# An antibody Fv against 4a-hydroxytetrahydrobiopterin dehydratase

The binder covers a patch on 4a-hydroxytetrahydrobiopterin dehydratase from *Celerinatantimonas*, formed by two helices and a loop that follows the first. All structures and binding effects here come from computation rather than experiment.

Target: MAKNEQIKANALDQSQISQLLSHLDHWQLQQVDNASRLVKKYRCTQFADAMLLANQIANMAQLENHHPRLTIQSQWVQVVWWSESCQGLTEMDFIMAARCDELAERNVG

Starting design: VH: EVQLVESGGGLVQPGGSLRLSCAASGFTPSGNYMHWVRQAPGKGLEWVASINLLSGSTSYADSVKGRFTISADTSKNTAYLQMNSLRAEDTAVYYCARRRIKIVDGGIYAVMAYWGQGTLVTVSS VL: DIQMTQSPSSLSASVGDRVTITCRASQSIGRYLAWYQQKPGSAPSLLIYSASTLQSGVPSRFSGSRSGTDFTLTISSLQPEDFATYYCQQSYHGSLWTFGQGTKVEIK

Predicted starting complex, target first:
């Protein structure tokens, strides 16, 4: 084999992930479809609060052109970040997770 | 307004115990750490202990491991520092502090954004 | 453990002087370095985070820079209210923190 099969993706390694995760509160790592993902569930008082938070996250995601999976239930929103292009996590996923926390803090107060 | 108020300081003999409290207002308990940082008279700042108010996860400086225990009561929005086997070198003003996560283009950074006024612990015969 | 070596331990300067304070980390910490100011009788306050980003409300005469593991706080034109002790602080891991020993700045 004379040449590389694949251009190296810019996904973070485990050491980088661990260090960045130490700067977040209660985000968890999960393996989904052989890719690392950041997951957090936000508890909400009622469905309208869950929908408000979900819409705020969606608007932010559109402005940043980086999109999460959102799951909305009567009293919670689950948010999942990952980078499809590298099938893993990048620094942007951690930045977006921190921005979600900022949005959630505004709604509590 | 976010406020942190320490209490429980005082004079104690070597080998004695004290319990410090840090009452917080204007915070939600969600997503926050509480930290204790001390400063001996005329000396610099030394981080002592941290607790995540939601998960209960704790960290300690080597100088206090085994002697100090940090805890929290989220229903009262209060963190505690139980100090046992006190030594003269534990004499200091004890501050409680809260971290915030700053987002700067390209990264996320924890900083000690809020500090209480401090409570004095004096350990002497 | 990450050690922070801060220098000088004290200095005297006149109003209008340029003042430089340095911190060295014992290992790479990237930009996970903050600077705090502490005035006598008060708790510390945040000046700079991410090595060079000014906290809101901090005057522009304060600046921070990084070269590898060496970090610098500069006050471009010292003012009377800048009499204080300054601390660097690493936060490479978000819950395990080390302060430098401090630099006391006295105004002549």
């Amino acid at each position: 084999m004379a040449k590389n099969e694949q251009i190296k993706a810019n996904a973070l390694d485990q050491s980088q992930i661990s260090q960045l995760l130490s700067h977040l509160d209660h985000w968890q790592l999960q393996q989904v479809d052989n890719a690392s993902r950041l997951v957090k569930k936000y508890r909400c008082t009622q469905f309208a609060d869950a929908m408000l938070l979900a819409n705020q996250i969606a608007n932010m995601a559109q402005l940043e052109n980086h999109h999460p999976r959102l799951t909305i239930q009567s009293q919670w929103v689950q948010v999942v970040w990952w980078s499809e292009s590298c099938q893993g996590l990048t620094e942007m996923d951690f930045i977006m997770a921190a921005r979600c926390d900022e949005l959630a803090e505004r709604n509590v107060g | 307004e976010v406020q942190l108020v320490e209490s429980g300081g005082g004079l104690v003999q070597p080998g004695g115990s004290l319990r410090l409290s840090c009452a917080a207002s204007g915070f939600t308990p969600s997503g926050n750490y509480m930290h204790w940082v001390r400063q001996a008279p005329g000396k610099g700042l030394e981080w002592v202990a941290s607790i995540n108010l939601l998960s209960g996860s704790t960290s300690y400086a080597d100088s206090v491991k085994g002697r100090f225990t940090i805890s929290a009561d989220t229903s009262k929005n209060t963190a505690y520092l139980q100090m046992n086997s006190l030594r003269a070198e534990d004499t200091a003003v004890y501050y409680c502090a809260r971290r915030r996560i700053k987002i700067v283009d390209g990264g996320i950074y924890a900083v000690m954004a809020y500090w209480g006024q401090g409570t004095l612990v004096t350990v002497s015969s | 453990d990450i050690q922070m070596t801060q220098s000088p331990s004290s200095l005297s300067a006149s109003v209008g002087d340029r003042v430089t304070i340095t911190c060295r980390a014992s290992q790479s910490i990237g930009r996970y370095l903050a600077w705090y100011q502490q005035k006598p009788g008060s708790a510390p306050s945040l000046l700079i985070y991410s090595a060079s980003t000014l906290q809101s409300g901090v005057p522009s005469r304060f600046s921070g820079s990084r070269s590898g593991t060496d970090f610098t706080l500069t006050i471009s034109s010292l003012q009377p209210e800048d009499f204080a002790t300054y601390y660097c602080q690493q936060s490479y891991h978000g819950s395990l923190w080390t302060f430098g020993q401090g630099t006391k700045v006295e105004i002549k």

Numbering is sequential along each chain. Binder residues are marked VH or VL, and all others are the target's. Each design is compared with the baseline, the best design so far.

## VH S30F, L54N, R100E and D105N

How do these changes across the VH loops fare? The design ranks far lower and has no reliable pose. VH Leu54 originally packs against His26 and VH Arg100 pairs with Glu105, while the other two positions lack steady contacts. No single change can be blamed.

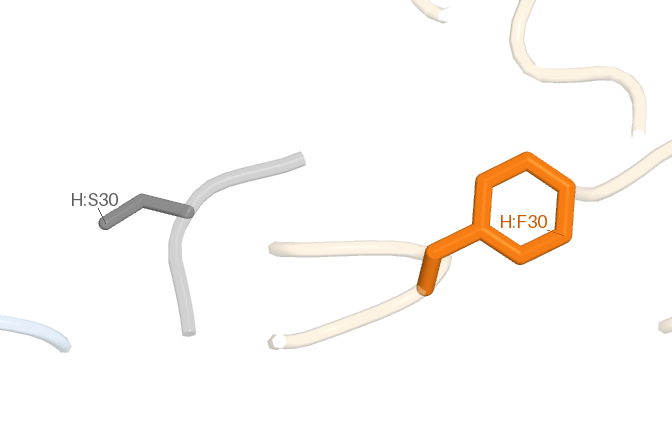
VH S30F overlaid on the baseline pose, with the old side chain gray, the new one orange and no target residue (otherwise blue) near enough to draw. Dashes in these pictures mark polar contacts in a single prediction; the description keeps to bonds found in a majority of the models.

## VH R100E

What does this charge reversal do alone? Predicted affinity decreases sharply. The salt bridge to Glu105 disappears, and the new glutamate is probably repelled there. CDR-H1 gains backbone hydrogen bonds to Asp25 and Glu105 but loses its packing on Val108.

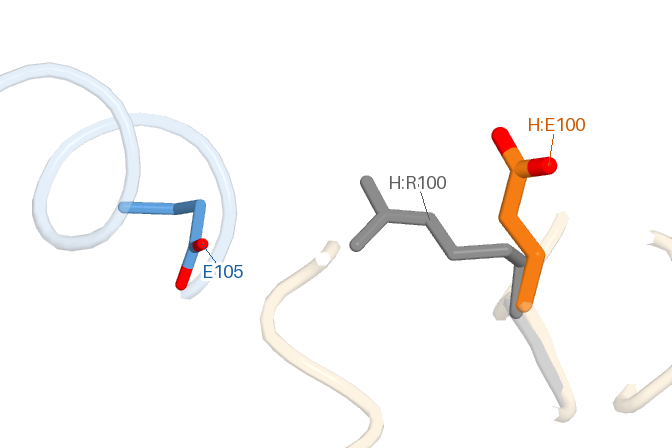
VH R100E beside Glu105.

## VL Y92N

Can asparagine replace this CDR-L3 tyrosine? The design ranks much lower. Backbone hydrogen bonds to Gln19 and His23 survive, but ring packing on Gln19 gives way to a hydrogen bond, and VL Tyr32 loses its own bond to Gln19. Aromatic cover seems to suit this glutamine.

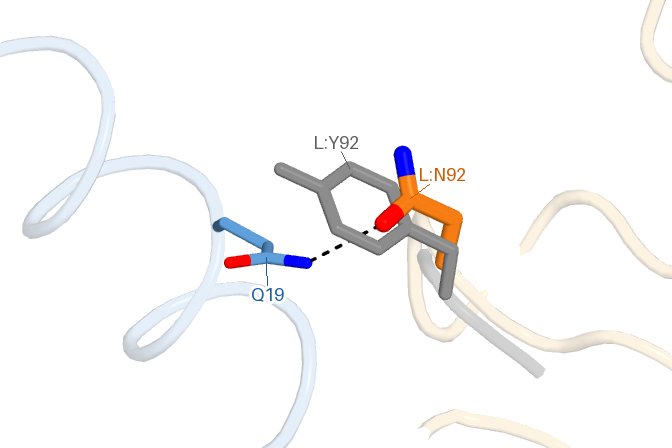
VL Y92N beside Gln19.

## VH G31A, N32W and I103F with VL Y32E

What follows from changing both chains? Predicted affinity decreases steeply, leaving no dependable pose. In the baseline, VH Gly31 and Asn32 graze Asp25, VH Ile103 packs on Ala98, Arg99 and Glu102, and VL Tyr32 covers Gln19 and His23. Crowding or lost aromatic packing could be responsible.

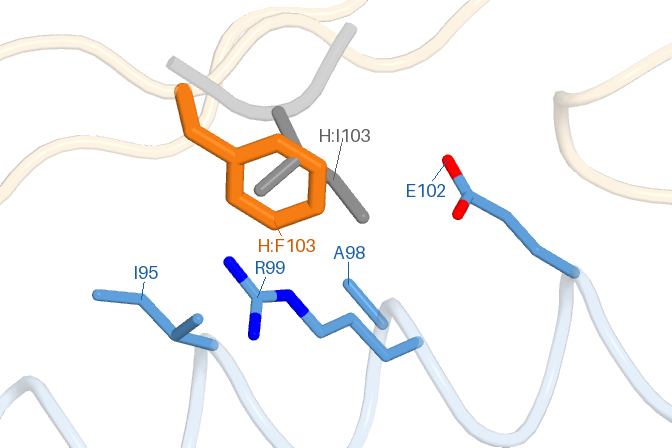
VH I103F among Ile95, Ala98, Arg99 and Glu102.

## VH I103H and I108K

Can polar residues replace these CDR-H3 isoleucines? This design ranks far lower, and its pose is uncertain. Both isoleucines pack against helices, with VH Ile108 nestled among Leu20, His23, Leu24, Phe94 and Ile95. Burying a lysine there is probably costly, though the histidine may also contribute.

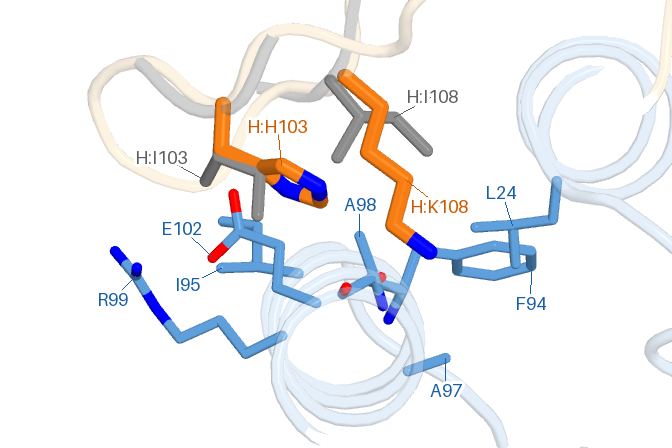
VH I103H and I108K overlaid on the baseline pose, near Leu24, Phe94, Ile95, Ala98 and Arg99.

## VH V104T

What does a hydroxyl do at this CDR-H3 position? Predicted affinity increases, making this the new baseline. Valine has no steady contact, whereas threonine brushes Ile95 and Arg99, and VH Asn32 gains a hydrogen bond to His26. Threonine may suit an exposed position, but such light contacts explain little.

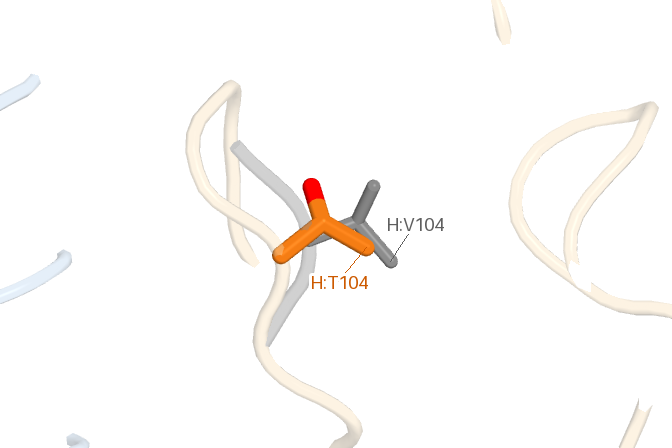
VH V104T, with no target residue near enough to draw.

## VH I101L

Does moving a side-chain branch matter? The design ranks lower. Isoleucine packs on His23, while leucine only skims His23, Leu24 and Ala98. VH Asn32 loses contact with Asp25 and His26, although VH Asn52 and Arg99 gain hydrogen bonds. A branch near the backbone may fit better.

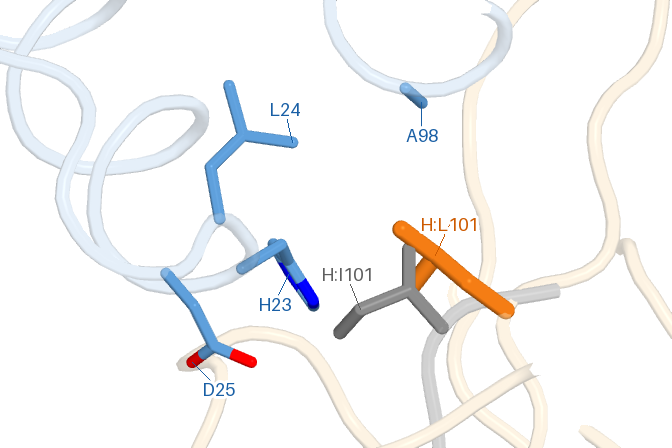
VH I101L near His23, Leu24, Asp25 and Ala98.

## VH P29A, S30R, R99N and I101V

How does this CDR-H1 and CDR-H3 combination compare? Predicted affinity decreases greatly. Replacing VH Arg99 removes a salt bridge to Asp25 and hydrogen bonds to the Ser22 and Leu24 backbone, a likely but unisolated cause. VH Val101 and Arg30 touch only lightly, VH Ala29 makes no steady contact, and VL Tyr92 loses its bond to His23.

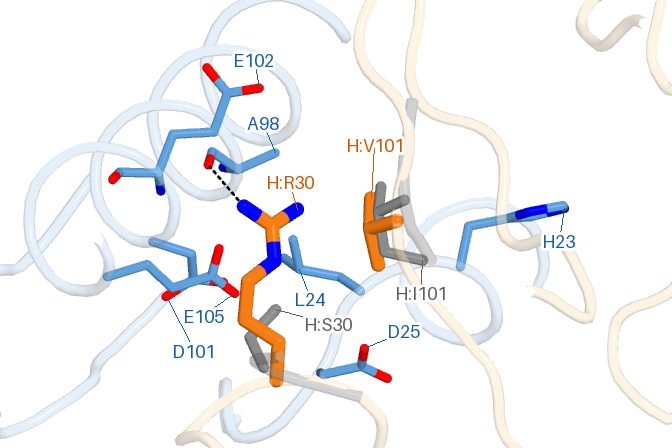
VH S30R and I101V near His23, Asp25, Asp101 and Glu105.

## VH L54K and I101T

What happens when these two hydrophobic residues turn polar? The design ranks higher and becomes the baseline. In CDR-H2, lysine packs on His26 as leucine did. Threonine keeps isoleucine's branching but trades packing on His23 for a hydrogen bond to its backbone. That bond may help, though either change could account for the gain.

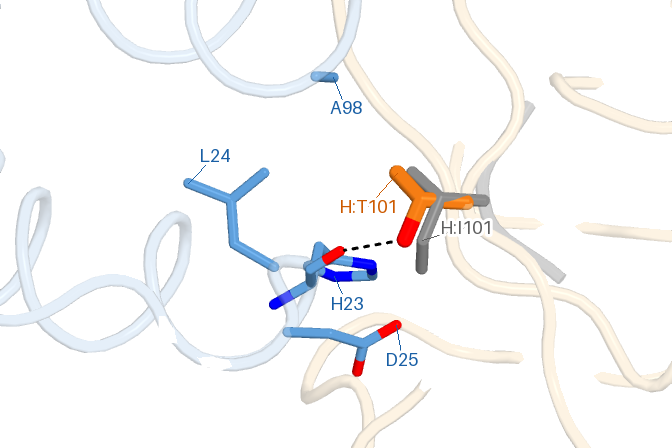
VH I101T near His23, Leu24, Asp25 and Ala98.

## VH P29L, N52D, L53T and G106S

What comes of these changes in all three VH loops? Predicted affinity increases, and all four are carried forward. VH Asn52 has no steady contact in the preceding baseline, but aspartate packs on and hydrogen-bonds to His26. VH Tyr33 now does likewise and also packs on Asp25.

VH Leu29 gives up proline's contact with Val108, VH Thr53 stays clear of the target, and VH Ser106 grazes Glu91 and Ile95 as glycine did. Firmer contact around His26 plausibly explains the shared gain.

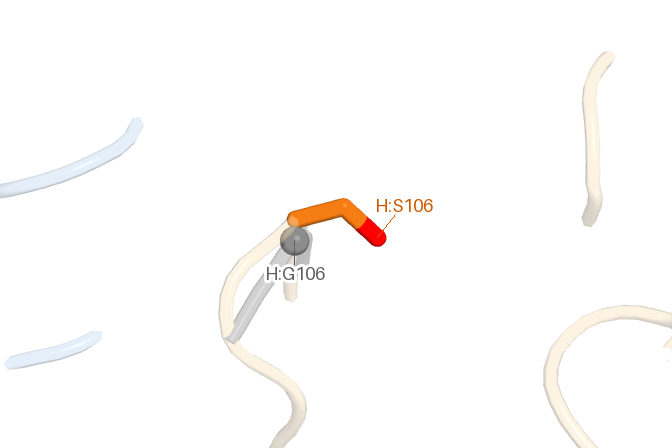
VH G106S, with no target residue near enough to draw.

## VH D52Y

How does tyrosine compare with aspartate here? It ranks lower. Tyrosine keeps the packing and hydrogen bond to His26 and adds a bond to its backbone, so the contacts do not explain the decline. Smaller size or negative charge may be preferred.

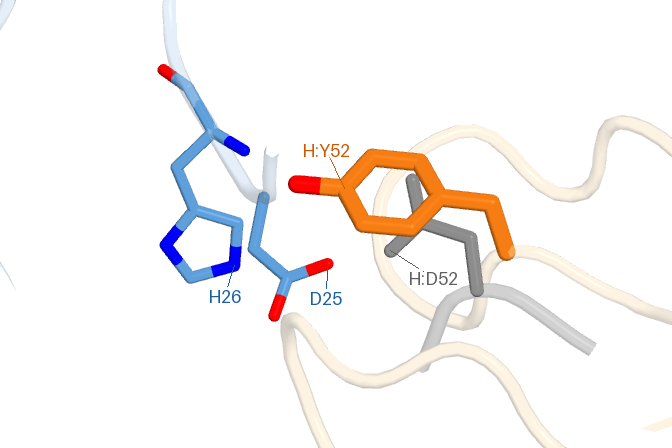
VH D52Y beside Asp25 and His26.

## VH D105Q and I108M

What do longer side chains do in CDR-H3? A large decrease in predicted affinity follows. Methionine keeps Leu24, Phe94 and Ile95 and reaches Leu20 and Ala98, but leaves His23. Glutamine still brushes Ile95 but loses aspartate's light contact with Arg99. Either methionine's flexibility or the missing charge could matter.

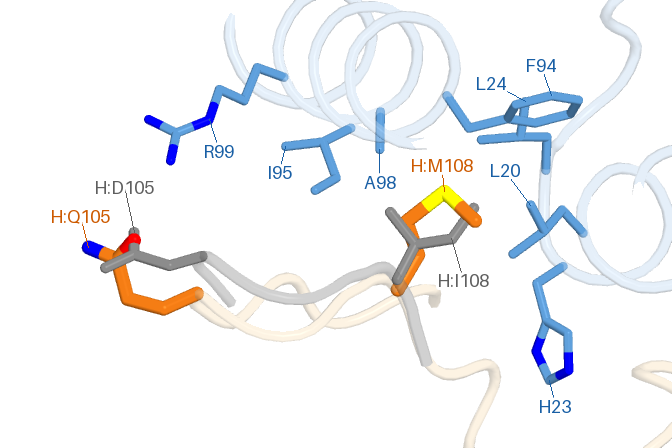
VH I108M and D105Q near His23, Leu24, Phe94, Ile95 and Arg99.

## VH R98H and G107H

How do two histidines fare in CDR-H3? The design ranks much lower. The salt bridge from VH Arg98 to Glu105 vanishes, while VH His107 bonds to Glu91 where glycine only grazed Ile95. VH Ile108 gains Leu20, but VH Ile103 leaves Glu102 and VH Tyr33 loses its bond to His26. Lost charge pairing or a distorted loop may be responsible.

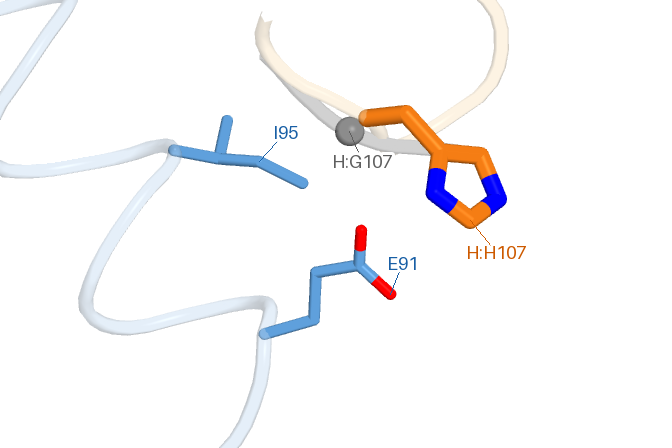
VH G107H beside Glu91 and Ile95.

## VH Y33L and VL S91E

What is the effect of removing a ring and adding an acid? Predicted affinity decreases heavily. Leucine still packs on Asp25 but loses both of tyrosine's interactions with His26. The CDR-L3 glutamate keeps serine's backbone bond to His23, though its bulk and charge may also hurt.

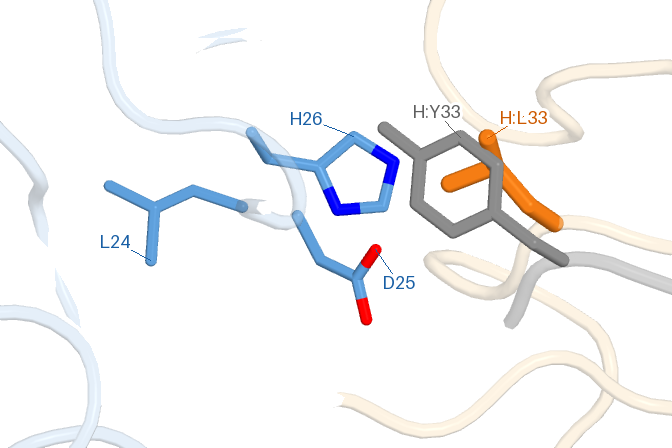
VH Y33L near Leu24, Asp25 and His26.

## What the target wants from a binder

The best design carries VH P29L, N52D, L53T, L54K, I101T, V104T and G106S. It ranks far higher than the start, with a confidently predicted interface.

Final design: VH: EVQLVESGGGLVQPGGSLRLSCAASGFTLSGNYMHWVRQAPGKGLEWVASIDTKSGSTSYADSVKGRFTISADTSKNTAYLQMNSLRAEDTAVYYCARRRTKITDSGIYAVMAYWGQGTLVTVSS VL: DIQMTQSPSSLSASVGDRVTITCRASQSIGRYLAWYQQKPGSAPSLLIYSASTLQSGVPSRFSGSRSGTDFTLTISSLQPEDFATYYCQQSYHGSLWTFGQGTKVEIK

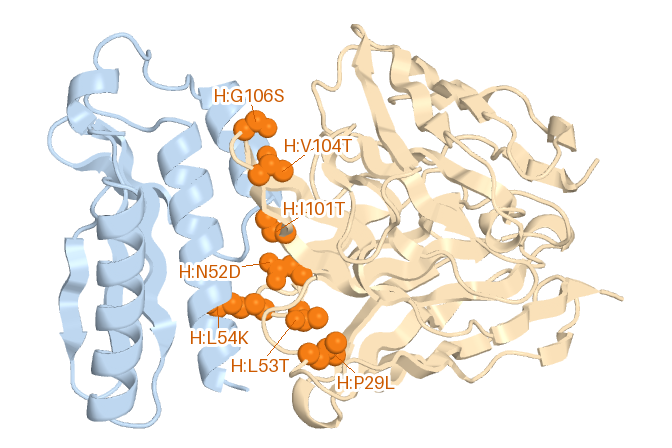
The final complex, with the target pale blue, the binder pale orange and changed side chains as orange spheres.

The predictions favor positive charge facing the acidic residues, with VH Arg98 and Arg100 at Glu105 and VH Arg99 at Asp25. They favor branched hydrophobic side chains against the helices: VH Ile108 at Leu24, Phe94 and Ile95, and VH Ile103 at Ala98.

Gln19 appears to suit the aromatic VL Tyr32 and Tyr92, while CDR-L3 backbone bonds hold Ser22 and His23. The preferred design also bonds VH Thr101 to the His23 backbone, surrounds His26 with VH Tyr33, Asp52 and Lys54, and has a small polar residue at VH 104.

Single changes argue against VH Glu100, Leu101 and Tyr52, and against VL Asn92. Combined changes suggest, less firmly, avoiding loss of the other arginines, the packing isoleucines or VH Tyr33.